Student: The target is a cell wall biosynthesis glycosyltransferase from an unclassified Phylenobacterium, possibly just one domain of it.

Target sequence: MISVVIPAAQAVRDLAGLLPALVPAVVSGLVREAILVDPAPDGAMLAICEDSGAGLASDLASALERARGELILALPPALRLRPGWEESLRRHLESGGGPALVCAAPPSLIERLTGPRLAGVLLPADRARERKPADLAGLRRRLGRAALLT

Starting nanobody, numbered sequentially along the chain: QVQLVESGGGLVQAGDSLRLSCAASGRTSDIYTVAWFRQAPGKEREFVAAIRWDGGRTYYADSVRGRFTISKDNAKNTVNLRMNSLKSEDTAIYYCAASDVSFTELRLLPRIYRYWGQGTQVTVSS

A model of the two together, with the target as the first chain:
């Protein structure tokens, strides 16, 4: 089971494009929870949490500590997941796949060399908690070379 | 694991009140939402009401809003459904269900509820 973690500070507008894309993964039993990270949530953020049932944490490390899933999927709020993304992730996990980046589209030639600009980070929860990561970029850097999932 | 046991069903007259209880035991820390569903003969299970395990926010189907009240007794890990102004169309088997999924917008879907009670019959005669 996966806990989704989303750095959402100042990104309320982006959540409308991301949270609904998680629904197929929840219905299929892949994702159990979402936790939004916002150190200074306004009324709109609080309403999103209340309406969606997403948790709210003040920082990434706190979100990772409270996460109940064995795996973490950390998503930038601007990532736009394509239909079928959850099946690609399921196949990766069923094949015994390790840490990975979840991308919106197949990587271009340049992105294969530099990594996609915007990607979700999939890794074990225990590994994600190490060294109390400050942000998604820091968490992503820990993967080194990783599978790219579309 | 979570176990759910319903109680309080029975035969009542239209206009009467009835109180259903759902006792939760086991790993109740896994629960995000407890809901009541009902199933009349020949129909699919339909959502009745839900309550968040933490914070106590409640949700109701339109057909029961204003007549039914869902509540939680934290000391007893029990969720109650008080049903007032009962109608013959409320006749059904009532099921308690618990979900380990945080997404409340999916609360209407039986398949997000991992744990189910055995059901209790409610019959409302005219």
């Amino acid at each position: 089971m996966i806990s989704v973690v989303i750095p959402a500070a100042q990104a309320v507008r982006d959540l409308a494009g991301l949270l609904p894309a998680l629904v197929p993964a929840v219905v299929s039993g892949l994702v159990r929870e979402a936790i939004l990270v916002d150190p200074a949530p306004d009324g709109a953020m609080l309403a999103i949490c209340e309406d969606s049932g997403a948790g709210l944490a003040s920082d990434l490390a706190s979100a990772l500590e409270r996460a109940r899933g064995e795996l973490i999927l950390a998503l930038p709020p601007a990532l736009r997941l394509r239909p079928g993304w959850e099946e690609s992730l399921r196949r990766h996990l069923e094949s015994g796949g390790g840490p990975a980046l979840v991308c919106a589209a197949p990587p271009s030639l340049i992105e294969r060399l530099t990594g996609p600009r915007l990607a979700g980070v999939l890794l074990p929860a225990d590994r994600a908690r190490e060294r109390k990561p400050a942000d998604l970029a820091g968490l992503r850097r820990r993967l080194g070379r990783a599978a790219l999932l579309t | 694991q979570v176990q759910l046991v319903e109680s309080g069903g029975g035969l009542v007259q239209a206009g009467d009140s009835l109180r259903l209880s759902c006792a939760a035991s086991g790993r109740t820390s896994d629960i995000y939402t407890v809901a009541w569903f009902r199933q009349a003969p020949g129909k699919e299970r339909e959502f009745v009401a839900a309550i968040r395990w933490d914070g106590g926010r409640t949700y109701y189907a339109d057909s029961v809003r204003g007549r039914f009240t869902i509540s939680k007794d934290n000391a007893k890990n029990t969720v109650n459904l008080r049903m007032n102004s009962l109608k013959s169309e409320d006749t059904a088997i009532y099921y308690c269900a618990a979900s380990d999924v945080s997404f409340t917008e999916l609360r209407l879907l039986p398949r997000i509820y991992r744990y189910w009670g055995q059901g209790t019959q409610v019959t409302v005669s005219s």

Tutor: All structures and effects on binding discussed here come from a prediction model, not from laboratory measurements.

Student: The first trial is Y32E in the binder's CDR1. Y32 hydrogen-bonds to target E33 and rests against target R68. What happens?

Tutor: Predicted affinity decreases sharply, and the model cannot place the binder with confidence. Glutamate probably suffers from losing the ring and bringing a negative charge near target E33.

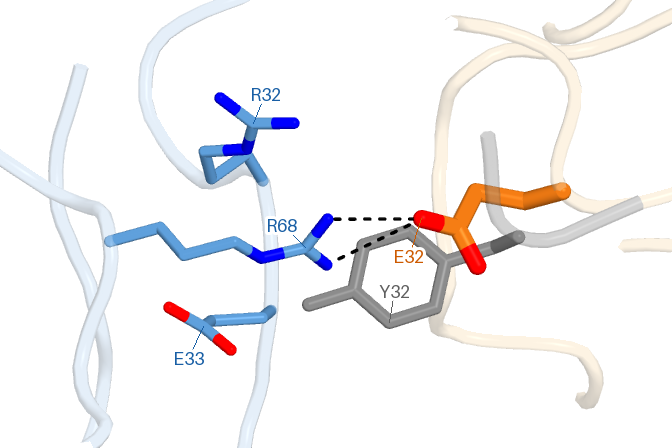
Y32E near target R32, E33 and R68, with the old side chain gray, the new one orange and target residues blue. Here and below, any dashes link polar atoms that lie close in one sampled model; the text follows the consensus of the predictions, so the two can differ.

Student: What about T104I in CDR3? T104 hydrogen-bonds to the backbone of target D51, S52 and G53, and lies against G53.

Tutor: It is predicted to strengthen binding greatly, and joins the working design. I104 keeps the backbone bond to S52, gives up the other hydrogen bonds and packs against S52 and G53. Binder F103 also reaches target R32, and binder L106 reaches target V23. Nonpolar packing seems worth more here than threonine's hydroxyl, which can also be satisfied by water.

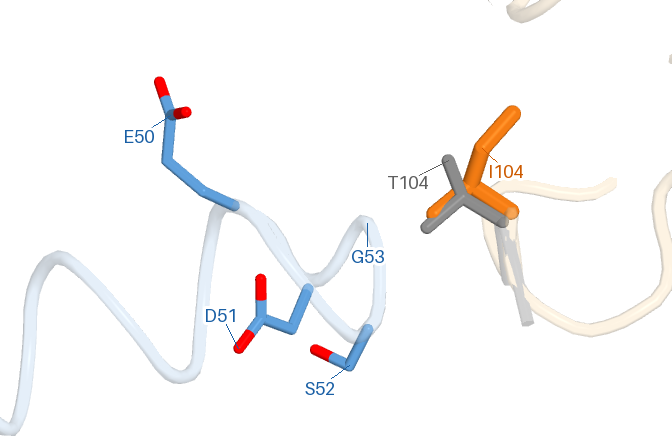
T104I beside target E50, D51, S52 and G53.

Student: And I104A, replacing the isoleucine that covers target S52 and G53?

Tutor: That scores far below the working design, with no reliable pose. A methyl group is likely too small to cover this helix end.

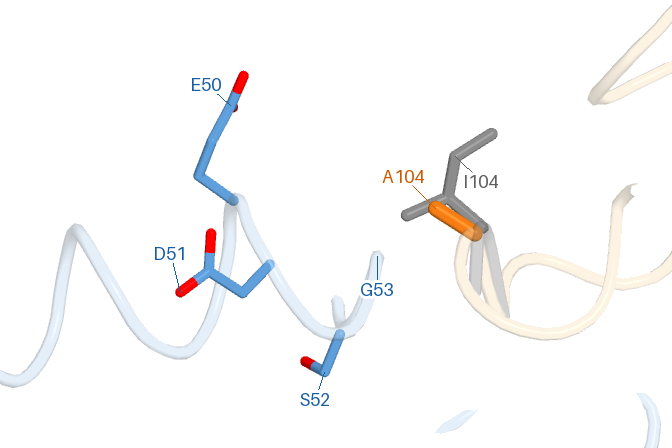
I104A with target E50 through G53.

Student: F103 in CDR3 nestles among target L22, V26, V31, R32, E33 and A34. How does F103I fare?

Tutor: Predicted binding is greatly reduced, and no trustworthy complex emerges. Isoleucine is hydrophobic too, but presumably lacks the reach and flat face to fill this largely nonpolar pocket.

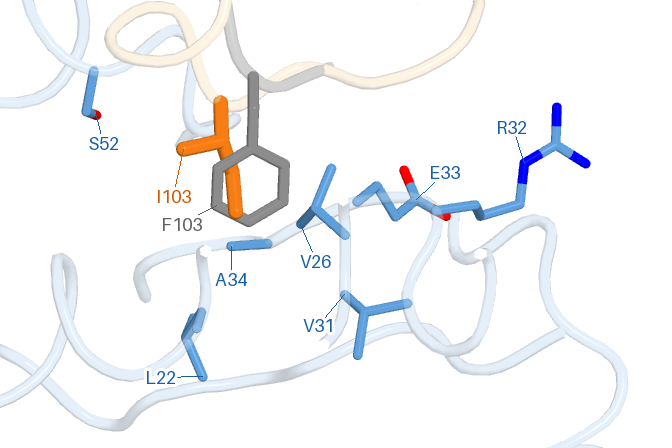
F103I among target L22, V26, V31, R32, E33, A34 and S52.

Student: What does F103Y do in that same pocket?

Tutor: It is expected to hurt badly, again leaving the pose uncertain. The added hydroxyl may be crowded, or buried without a partner. Both replacements suggest a close fit around phenylalanine.

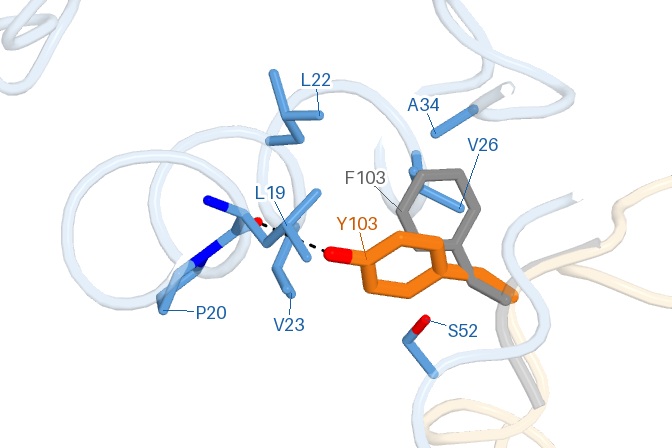
F103Y with target L19, P20, L22, V23, V26, A34 and S52.

Student: E105 in CDR3 only grazes target V23, D51 and S52. What comes of E105V?

Tutor: Predicted affinity decreases. V105 packs against S52, and binder S102 gains a hydrogen bond to target G53's backbone. However, binder F103 loses target L22, and binder D100 stops packing against target R32. The branched valine may shift the loop and unseat the phenylalanine.

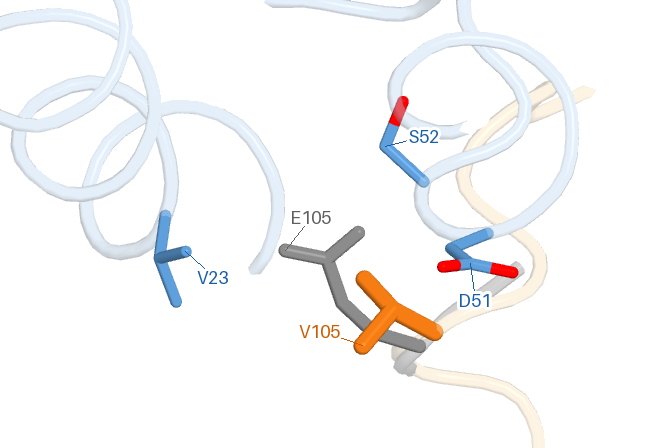
E105V near target V23, D51 and S52.

Student: How about I31Q in CDR1, where isoleucine just brushes target R68?

Tutor: Predicted binding is essentially unchanged, so I31 stays. Glutamine is equally peripheral. Binder S29 loses its backbone bond to R68, and binder D100 and V101 stop packing against target R32, apparently at little cost.

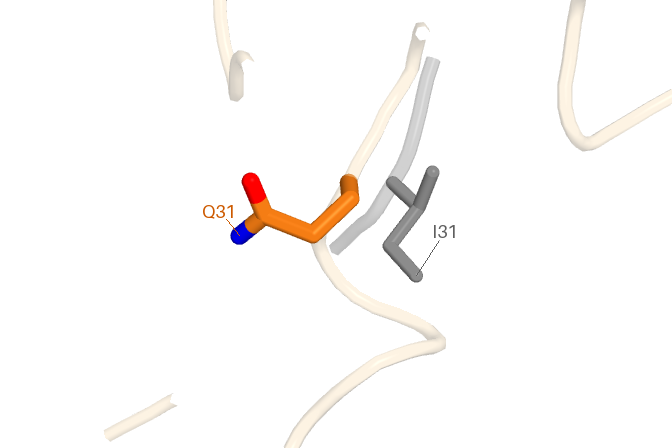
I31Q, with no target residue close enough to be drawn.

Student: In the working design, binder Y32 hydrogen-bonds to target E33 and leans on both E33 and R68. What about Y32R?

Tutor: It is predicted to weaken binding severely, and the binder has no dependable placement. Arginine could pair with E33 but might repel R68. Since either charge fares poorly, the neutral ring probably matters.

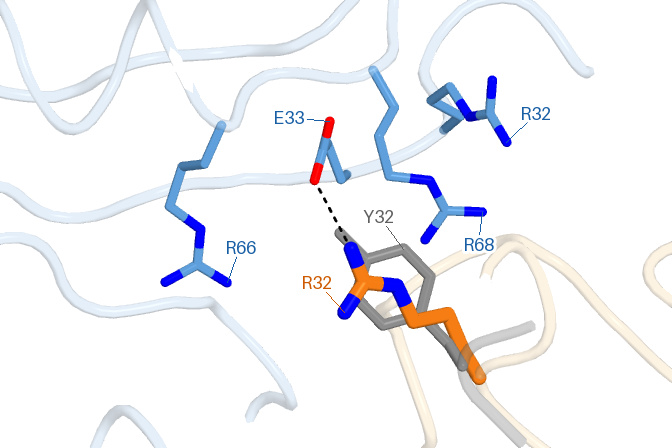
Y32R near target R32, E33, R66 and R68.

Student: Next is D100L in CDR3. D100 packs against target R32 and hydrogen-bonds to it through the backbone.

Tutor: This scores above the working design and is carried forward. L100 keeps the backbone bond but not the packing. Elsewhere, binder D54 forms a salt bridge with target R68, and binder V101 meets target V26. The benefit may be indirect, through how the loop settles.

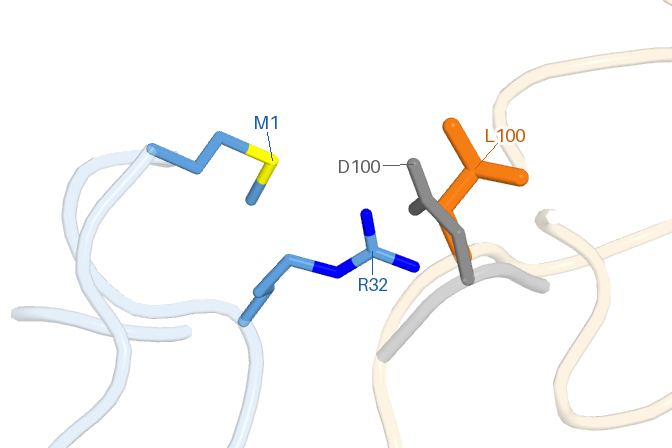
D100L with target M1 and R32.

Student: D30 in CDR1 also has a backbone hydrogen bond to target R32. What does D30E do?

Tutor: Predicted affinity stays about level, and D30 remains. The longer glutamate keeps that bond and adds a salt bridge with R32. Exposed charge pairs often yield little because water competes for them, which may apply here.

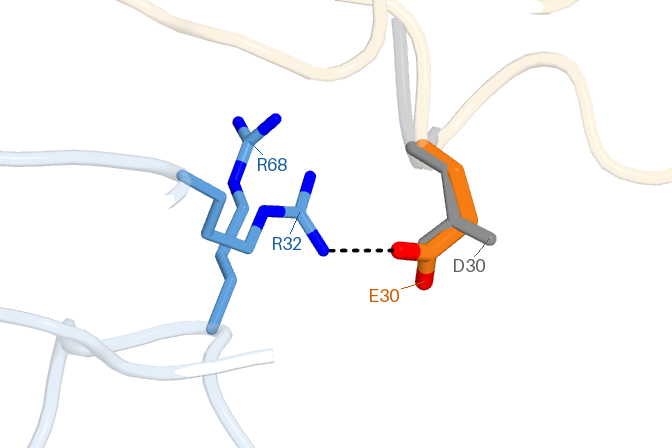
D30E near target R32 and R68.

Student: And L109S in CDR3? The leucine makes only glancing contact with target V27.

Tutor: Predicted binding is drastically reduced, with no convincing pose. So slight a contact doesn't explain that. Perhaps leucine supports the fold of CDR3 itself.

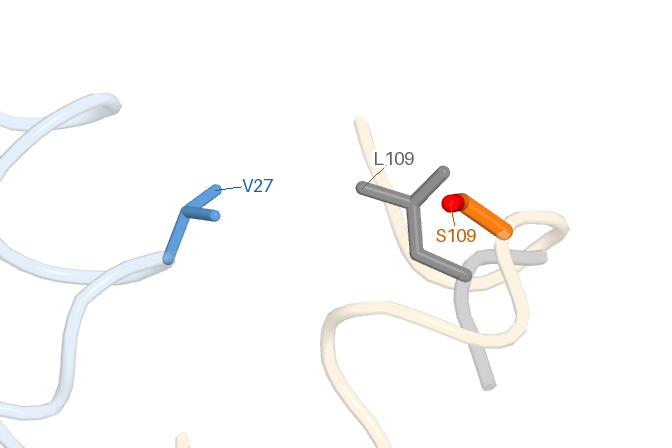
L109S beside target V27.

Student: V101 in CDR3 sits against target V26 and R32. How does V101I compare?

Tutor: It is expected to hurt. I101 still touches R32 but loses V26, suggesting that the extra carbon prevents a snug fit against the helix.

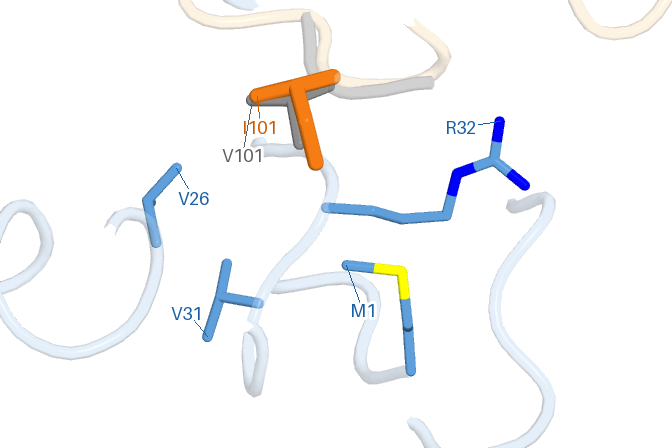
V101I with target M1, V26, V31 and R32.

Student: What about Y32P, replacing the binder tyrosine that contacts target E33 and R68?

Tutor: It scores far below the working design, and the model finds no credible arrangement. Like the charged replacements, proline removes the aromatic ring and its hydroxyl. It may also distort CDR1.

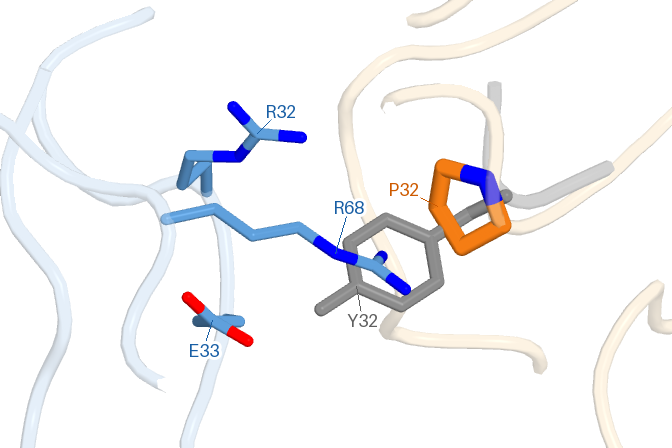
Y32P near target R32, E33 and R68.

Student: S102 in CDR3 shares a backbone hydrogen bond with target R32 and packs against target E33. What happens with S102N?

Tutor: Predicted binding is improved, so N102 enters the working design. It keeps those contacts, packs against target G53 and hydrogen-bonds to the backbone of target A34 and G53. The longer amide seems to bridge the strand and the nearby loop. That apparently outweighs losing binder D54's salt bridge to target R68, and the packing of binder F103 on target R32 and binder E105 on target S52.

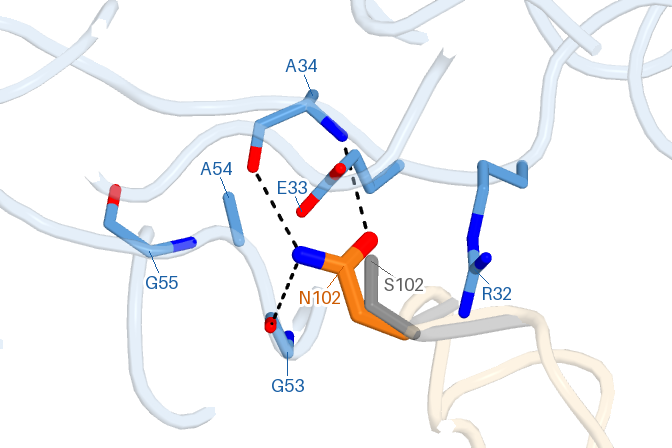
S102N with target R32, E33, A34, G53, A54 and G55.

Student: How does I104H do? The binder's isoleucine still covers target S52 and G53, with a backbone bond to S52.

Tutor: Predicted affinity decreases steeply. Histidine keeps those same contacts, though binder R52 loses its hydrogen bond to target G53's backbone. That hardly explains so large a drop. Given threonine and alanine too, the site seems to prefer a branched, nonpolar side chain of moderate size.

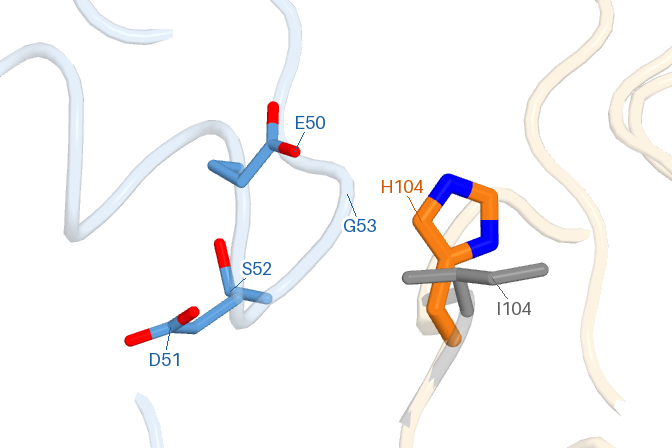
I104H beside target E50, D51, S52 and G53.

Student: Binder L100 contacts target R32 through a backbone hydrogen bond. What about L100Y?

Tutor: It is predicted to weaken binding, so leucine stays. Y100 keeps the bond and packs against R32, as aspartate did. Both score below leucine, so that packing seems no advantage, though the contacts don't show why.

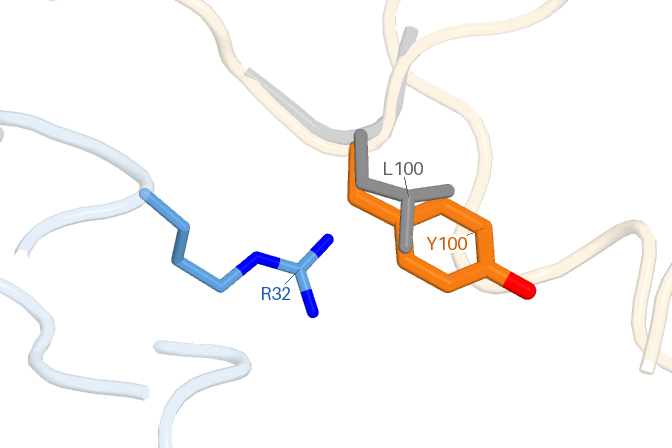
L100Y next to target R32.

Student: Which design comes out best overall?

Tutor: The one carrying D100L/S102N/T104I. It scores far above the starting nanobody, and its interface is predicted with confidence.

Its sequence is: QVQLVESGGGLVQAGDSLRLSCAASGRTSDIYTVAWFRQAPGKEREFVAAIRWDGGRTYYADSVRGRFTISKDNAKNTVNLRMNSLKSEDTAIYYCAASLVNFIELRLLPRIYRYWGQGTQVTVSS

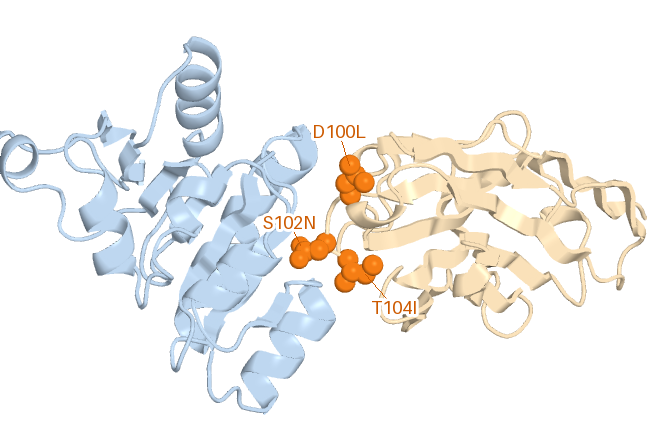
The whole final complex, with the target pale blue, the binder pale orange and side chains that differ from the start as orange spheres.

Student: So what does this target want from a binder?

Tutor: The predictions favor an interface carried mainly by CDR3. Binder F103 fills the pocket around target L22, V26, V31 and A34, and branched, nonpolar I104 covers target S52 and G53. Position 102 suits an amide that reaches the backbone of target A34 and G53, position 101 a compact valine, and position 100 leucine. In CDR1, tyrosine is favored at 32, against target E33 and R68.

Binder L106 and R111 on the target's V23–V27 stretch, and binder R57 paired with target E50, also make contact, but their importance is untested. Binder positions 30 and 31 tolerate the replacements tried.

The predictions argue against charge or proline at binder position 32, isoleucine or tyrosine at 103, alanine or histidine at 104, and extra bulk at 100 or 101. They also favor keeping E105 and L109, although both hardly touch the target.